The target was the bAvd-like domain-containing protein from Candidatus Accumulibacter, possibly a single domain of it.

Target sequence: MKTTSTGYAAAPLYVDAFALCEWLLGHFGDDSRVVPQALCRCALTLFEAITLALKGRRREEHVEIADEHLIRLRAQLRLAQAMRYLSEAQMLHALERADAIGRQLGGWLRSFEPI

Starting minibinder sequence: SNFSPEEQGYIDRFRALLRKVLVEELGNTEEEFSAFFDEVLRQADEALRRGNADEVVAEAARREAESEDPVEANFHASLRILLSELAFMRRENQ

The two are predicted to dock like this:
Amino acid sequence: MKTTSTGYAAAPLYVDAFALCEWLLGHFGDDSRVVPQALCRCALTLFEAITLALKGRRREEHVEIADEHLIRLRAQLRLAQAMRYLSEAQMLHALERADAIGRQLGGWLRSFEPI
Amino acid sequence: SNFSPEEQGYIDRFRALLRKVLVEELGNTEEEFSAFFDEVLRQADEALRRGNADEVVAEAARREAESEDPVEANFHASLRILLSELAFMRRENQ
């Protein structure tokens, strides 16, 4: 079974990011409220940055963009819970997935550095 | 025994995503992919039936981090992602 090739060297990272983005859009994709809309835009930017990085398009730049948006997303998730747009359980579930993405991004950033 | 319509909807979407990566992008056969996904789903279903989903998710996360073989790492990641979501859905419906 092949799990890596050009453009998808970190297939688990792509699947994780897609799943988090899909989960958030499923909850808030048609939402008109400011914080849910910001969550969706941040999630889309995170996923797009990861996709571009996996395709080799200015990889280091896009990994940094993804990391920044992961930080923003964590904050927005906590705000969404505080505003009762998410339950605490929903917020924690999303944060756990964001943590998994963060660990994978961290491994990727280290692969760009000298030994 | 059966997944709810919401759960089955998620399973179908997750399967389609994984197929896109593993078959369309990476060139695996449909048979290889089906065997891979069927085993992920079987283990997720078993964990849900036994009520030990949190333990299985945690173990999958450990094995994912420890695996040097990309195939094994992807399997454990897929199981973690699918099972954690299905377990979460069931908790939300209680």
């Amino acid at each position: 079974m092949k799990t890596t090739s050009t453009g998808y060297a970190a297939a688990p990272l792509y699947v994780d990011a897609f799943a988090l983005c899909e989960w958030l859009l499923g909850h808030f994709g048609d939402d008109s409220r400011v914080v849910p809309q910001a969550l969706c835009r941040c999630a889309l930017t995170l996923f797009e940055a990861i996709t571009l990085a996996l395709k080799g398009r200015r990889r280091e730049e896009h990994v940094e963009i993804a990391d920044e948006h992961l930080i923003r997303l964590r904050a927005q998730l906590r705000l969404a819970q505080a505003m009762r747009y998410l339950s605490e359980a929903q917020m924690l579930h999303a944060l756990e997935r964001a943590d998994a993405i963060g660990r994978q991004l961290g491994g990727w950033l280290r692969s760009f550095e000298p030994i | 025994s059966n997944f709810s319509p919401e759960e089955q909807g998620y399973i179908d979407r997750f399967r389609a995503l994984l197929r896109k990566v593993l078959v369309e992008e990476l060139g695996n056969t449909e048979e290889e992919f089906s065997a891979f996904f069927d085993e992920v789903l079987r283990q997720a279903d078993e964990a849900l039936r036994r009520g030990n989903a949190d333990e299985v998710v945690a173990e999958a996360a450990r094995r994912e981090a420890e695996s040097e073989d990309p195939v094994e790492a992807n399997f454990h990641a897929s199981l973690r992602i699918l099972l954690s979501e299905l377990a979460f859905m069931r908790r939300e419906n209680q």

All structures and binding outcomes here were predicted in silico, not measured.

## Mutant 1: F88->R

Binder F88, in helix 4, lay against target W23, A89, Q90 and H93. Against the starting design, the first incumbent, F88->R likely lost on binding. The mutant could not be docked reliably. A flexible, charged side chain was probably a poor substitute for a flat, nonpolar ring on this partly aromatic surface.

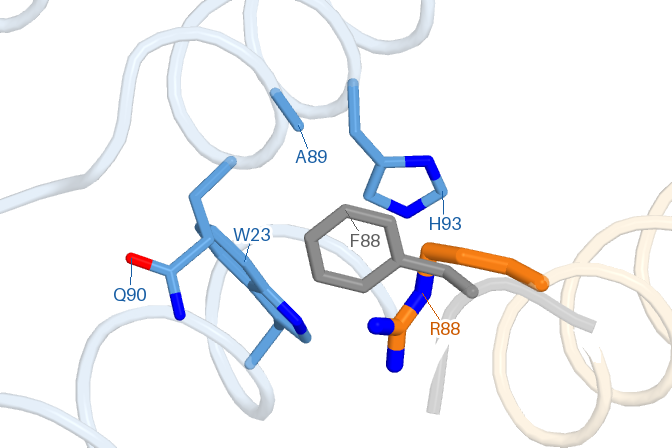
F88->R beside target W23, A89, Q90 and H93, with the old side chain gray, the new one orange and target residues blue. Here and below, any dashes link polar atoms that lie close in one sampled model; a bond that most other predictions lack is treated as absent in the text.

## Mutant 2: E85->S

Binder E85, in helix 4, hydrogen-bonded to target W23 and H93. With E85->S, predicted binding was essentially unaffected, and the incumbent stayed. Serine bonded to target R97 instead, while binder R80 came near that same positive residue. The new bond may have offset the loss of the old ones.

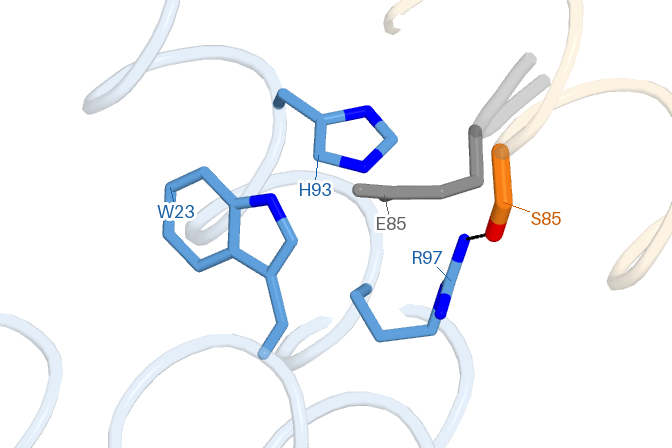
E85->S with target W23, H93 and R97.

## Mutant 3: I81->Y

Binder I81, in helix 4, rested on target V15 and D16, and its backbone hydrogen-bonded to target R97. With the incumbent as the baseline, I81->Y lowered predicted affinity. The mutant's placement was uncertain, but the long phenolic side chain may not have fitted the space occupied by isoleucine.

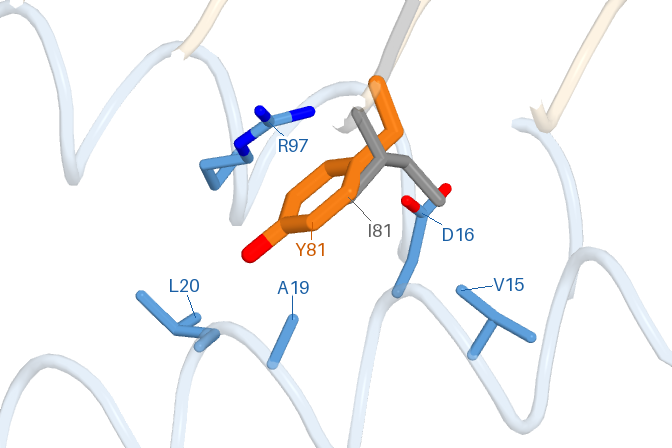
I81->Y with target V15, D16, A19, L20 and R97.

## Mutant 4: F88->E

This mutation put an acid in place of the binder's helix 4 ring that touched target W23, A89, Q90 and H93. Against the incumbent, F88->E likely lost on binding. No dependable complex emerged. Since both charges had fared poorly, the loss of nonpolar surface seemed more important than the sign of the charge.

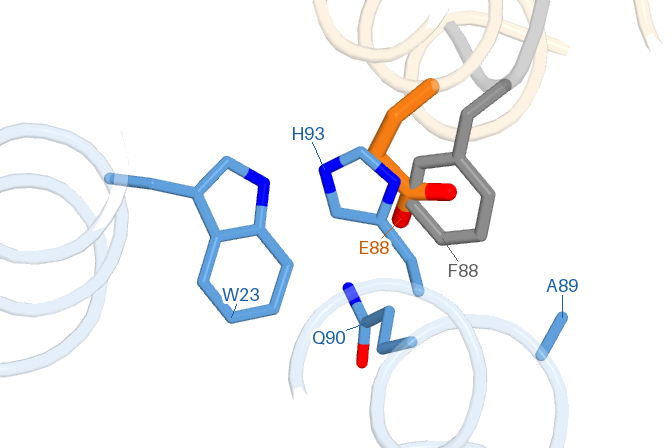
F88->E with target W23, A89, Q90 and H93.

## Mutant 5: F33->I

Binder F33, in helix 2, only grazed target M1. Predicted binding was about unchanged by F33->I, which was not retained. Isoleucine made no lasting target contact, and the other shifts were confined to the target's N-terminal segment, where binder L26 picked up G7. The ring apparently contributed little to the interface.

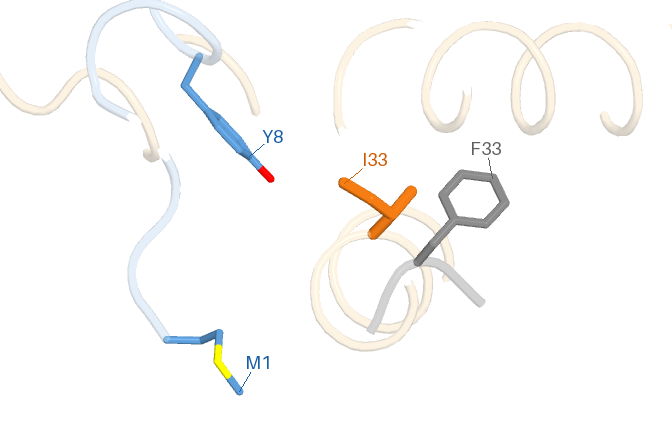
F33->I with target M1 and Y8.

## Mutant 6: F88->T

Small, branched threonine replaced binder F88, the helix 4 contact for target W23, A89, Q90 and H93. Relative to the incumbent, F88->T lowered predicted affinity. The binding arrangement was again unresolved. Threonine was uncharged, but probably too short and polar to cover the same patch.

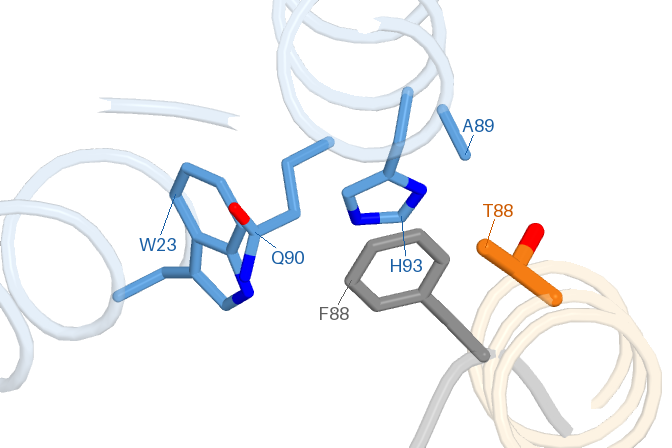
F88->T with target W23, A89, Q90 and H93.

## Mutant 7: F88->Y

This mutation added a hydroxyl to binder F88, keeping the ring that met target W23, A89, Q90 and H93. Against the incumbent, F88->Y likely lost on binding. The mutant had no trustworthy placement on the target. Aromaticity alone seemed insufficient, perhaps because the hydroxyl added length and a need for a polar partner.

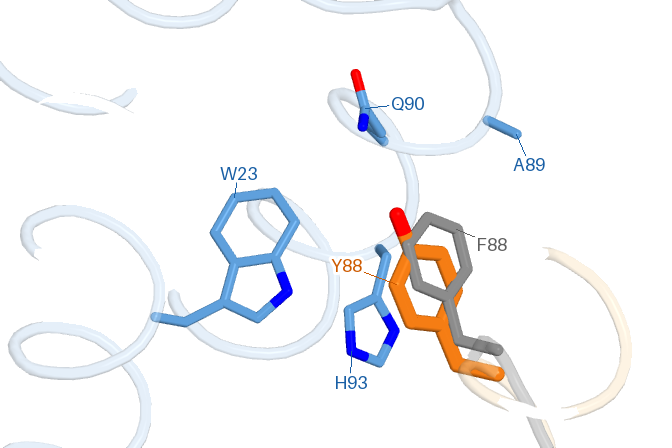
F88->Y with target W23, A89, Q90 and H93.

## Mutant 8: F36->H

Binder F36, in helix 2, leaned on target M1. On the matter of F36->H, predicted binding was essentially unaffected, so the incumbent stood. Histidine did not hold a target contact. Binder L22 and N28 also let go of target M1, while binder V71 gained target Y8. Contact with the target's first residue therefore appeared dispensable.

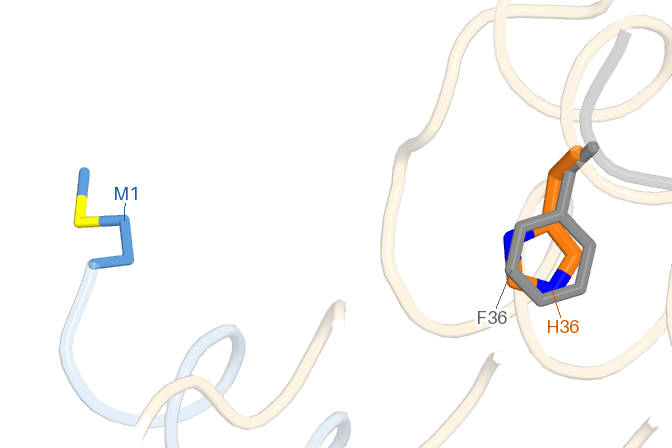
F36->H with target M1.

## Mutant 9: K20->H

Binder K20, in helix 1, had no persistent contact with the target. With the incumbent as the baseline, K20->H raised predicted affinity, and this mutant became the incumbent. Histidine made no steady contact either, although binder L26 now lay against target Y8. The effect may have been indirect, through the seating of helix 1, but the contacts did not establish a cause.

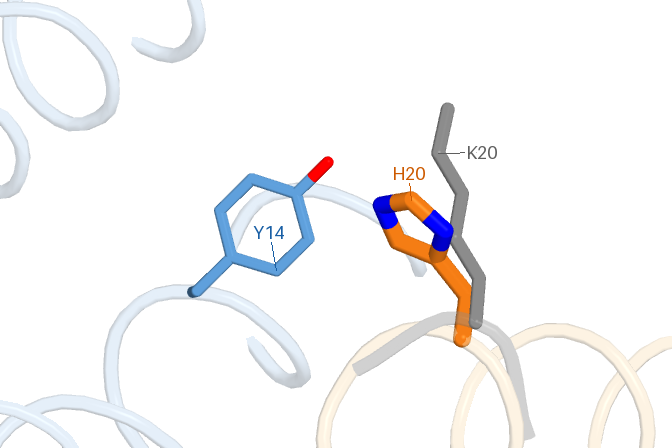
K20->H with target Y14.

## Mutant 10: R80->Q

Binder R80, in helix 4, formed a salt bridge with target D16. Against the incumbent, now carrying H20, R80->Q likely lost on binding by a wide margin. The complex could not be modelled with confidence. Neutral glutamine could not pair charges with the aspartate, which suggested that the bridge helped anchor the binder.

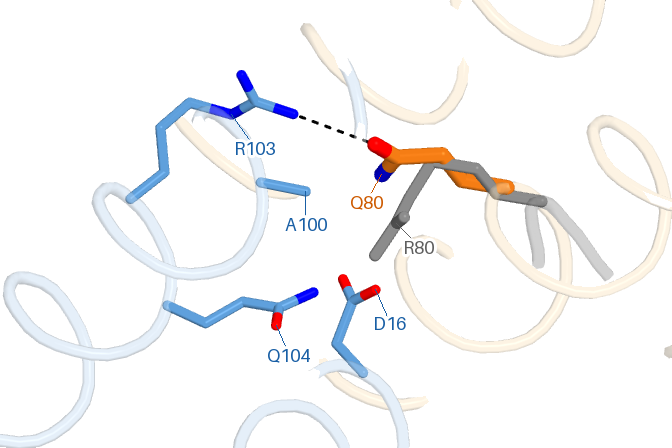
R80->Q with target D16, A100, R103 and Q104.

## Mutant 11: L26->F

Binder L26, at the end of helix 1, sat against target Y8. With L26->F, predicted binding suffered. Phenylalanine kept that contact and also reached target G7 and A11, so the contacts did not explain the loss. The rigid ring may have fitted less comfortably than leucine despite touching more of the target.

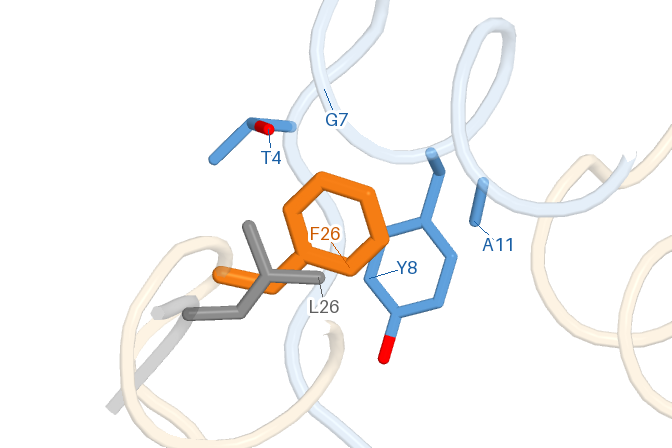
L26->F with target T4, G7, Y8 and A11.

## Mutant 12: E64->Q

Binder E64, in helix 3, hydrogen-bonded to target Q104 in the incumbent and had lain near the like-charged target D16 in the starting design. With the incumbent as the baseline, E64->Q greatly raised predicted affinity. It was carried forward alongside K20->H.

Glutamine preserved the bond to target Q104. Elsewhere, binder P70 gained target A9, while binder N28 and V71 released target K2 and M1, respectively. Replacing the carboxylate with an amide of similar shape probably relieved repulsion from target D16 without sacrificing hydrogen bonding.

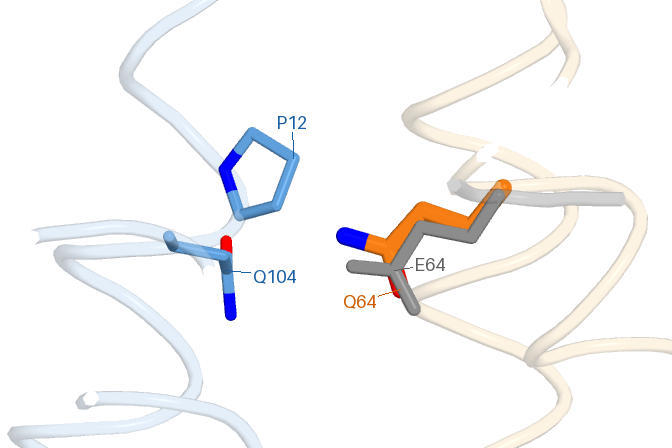
E64->Q with target P12 and Q104.

## Mutant 13: F88->Y

Tyrosine was tested again, now alongside H20 and Q64, in an incumbent whose F88 still touched target W23, A89, Q90 and H93. Against this incumbent, F88->Y likely lost heavily on binding. Tyrosine retained target W23, Q90 and H93 but not A89, and binder P70 lost target A9. The hydroxyl may have been unwelcome beside the alanine, displacing the ring.

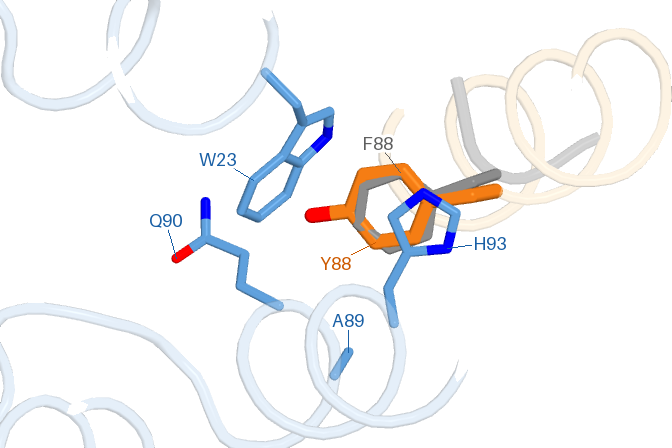
F88->Y with target W23, A89, Q90 and H93.

## Mutant 14: F88->N

A short amide replaced binder F88 in its helix 4 site against target W23, A89, Q90 and H93. On the matter of F88->N, predicted binding suffered severely. Asparagine reached only target H93, and binder L22, P70 and N74 lost contacts with target Y8 or A9. A new hydrogen bond from binder E92 to target Q90 did not compensate. Like the other replacements, asparagine was more polar than phenylalanine and probably could not reproduce its close nonpolar fit.

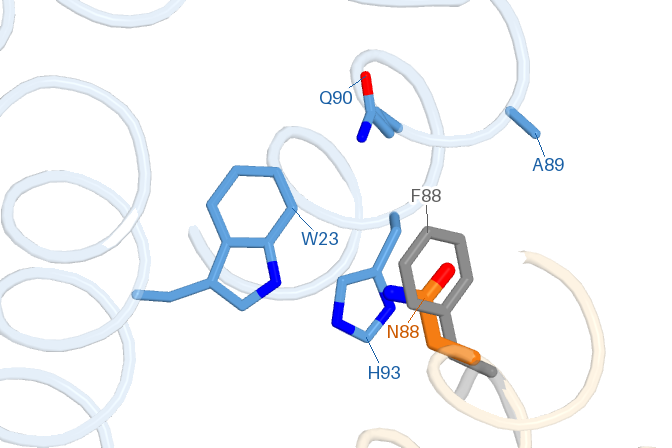
F88->N with target W23, A89, Q90 and H93.

## Mutant 15: A77->V

Binder A77, in helix 4, sat against target P12. Relative to the incumbent, A77->V sharply lowered predicted affinity. Valine still touched the proline, but binder L22 and V71 lost target Y8, and binder P70 lost target A9. The branched side chain may have wedged the surfaces apart where only a methyl group fitted.

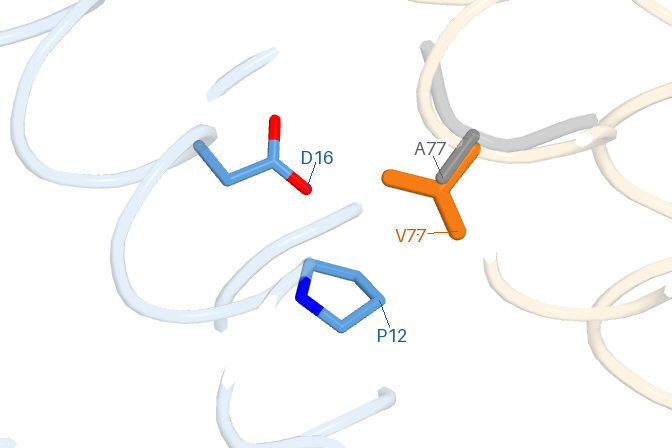
A77->V with target P12 and D16.

## Mutant 16: E92->K

Binder E92, near the end of helix 4, brushed target S87, A89 and Q90. Against the incumbent, E92->K likely lost on binding. Lysine made no sustained target contact. The hydrogen bond from binder S84 to target R97 disappeared, as did the contact of binder P70 with target A9. Charge reversal may have disturbed the helix's position, though the weak original contacts left the cause unclear.

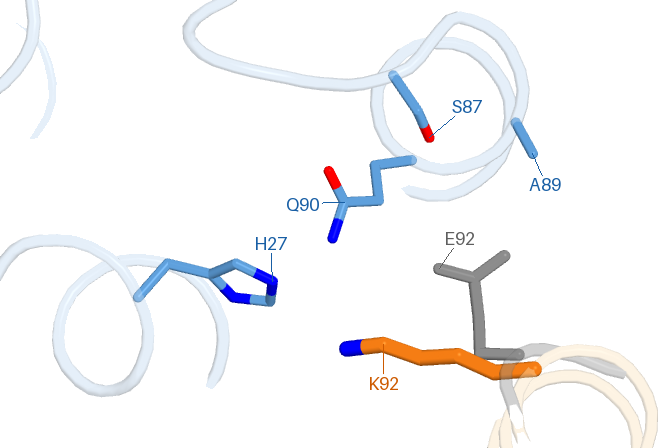
E92->K with target H27, S87, A89 and Q90.

## Mutant 17: R80->Q

This mutation was repeated with Q64 present, in an incumbent where binder R80 still formed its salt bridge with target D16. With R80->Q, predicted binding suffered greatly. Glutamine hydrogen-bonded to target R103 instead, and binder L22 and L26 left target Y8 for other N-terminal residues. In both backgrounds, the charge pair seemed to provide an anchor that a neutral amide could not replace.

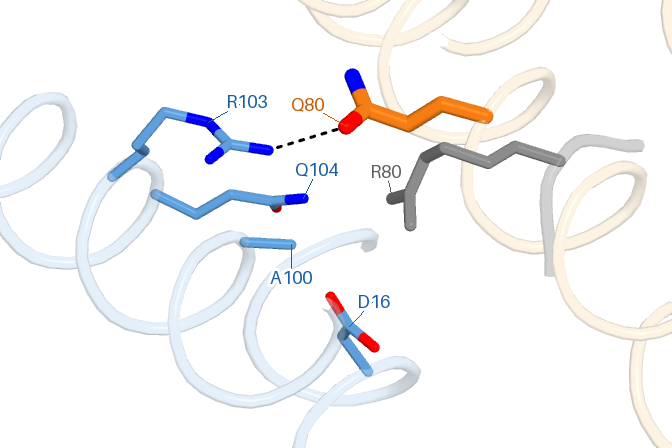
R80->Q with target D16, A100, R103 and Q104.

## Mutant 18: V21->A

Binder V21, in helix 1, nestled against target A11 and Y14. With the incumbent as the baseline, V21->A greatly lowered predicted affinity. Alanine maintained neither contact, and binder L18 lost target V15, although binder L17 gained target Y14. Shortening the side chain probably left a gap in the hydrophobic interface.

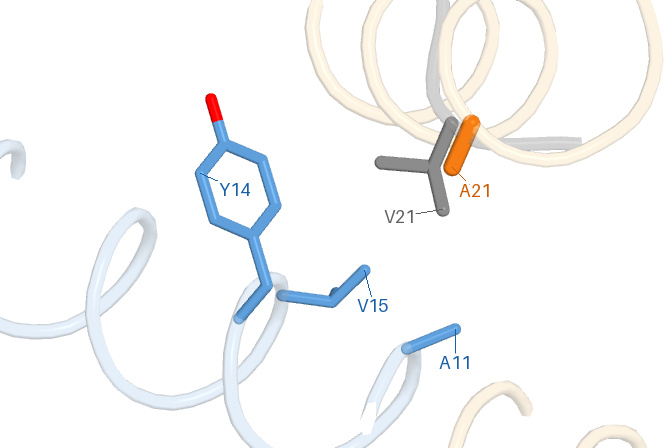
V21->A with target A11, Y14 and V15.

## Final design and target preferences

The best design overall was mutant 12, carrying K20->H and E64->Q. Its predicted binding was far better than that of the starting design, and its interface was modelled with confidence.

Final sequence: SNFSPEEQGYIDRFRALLRHVLVEELGNTEEEFSAFFDEVLRQADEALRRGNADEVVAEAARRQAESEDPVEANFHASLRILLSELAFMRRENQ

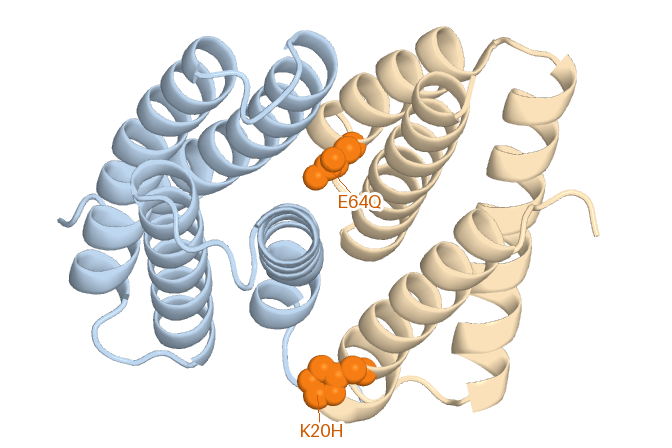
The final complex, with the target pale blue, the binder pale orange and side chains that differ from the start as orange spheres.

The predictions favored a closely fitted, largely nonpolar face formed by binder helices 1 and 4. Binder F14, L17, L18, V21 and I81 covered the target patch of A11, Y14, V15 and F18, while binder L22, L26, N28, P70, V71 and N74 gathered around target Y8. Several of these were never mutated, so their roles rested on modelled contacts alone. Where size was tested, the binder did best with valine rather than alanine at 21, alanine rather than valine at 77, and aliphatic rather than aromatic side chains at 26 and 81. Against target W23, A89, Q90 and H93, phenylalanine at binder position 88 outperformed every alternative tried, including tyrosine.

Around target D16, the predictions favored a positive arginine at binder position 80 and a neutral glutamine at 64 that could still bond to target Q104. Untested salt bridges from binder R13 and E25 to target E22 and K55 added to the polar contacts. Histidine was preferred to lysine at binder position 20, and glutamate to lysine at 92, for less clear reasons. Binder positions 33, 36 and 85 tolerated the substitutions tried. The changes most disfavored by the predictions were a polar residue at binder position 88, loss of the charge at 80, an acid at 64, added bulk at 77 and reduced bulk at 21.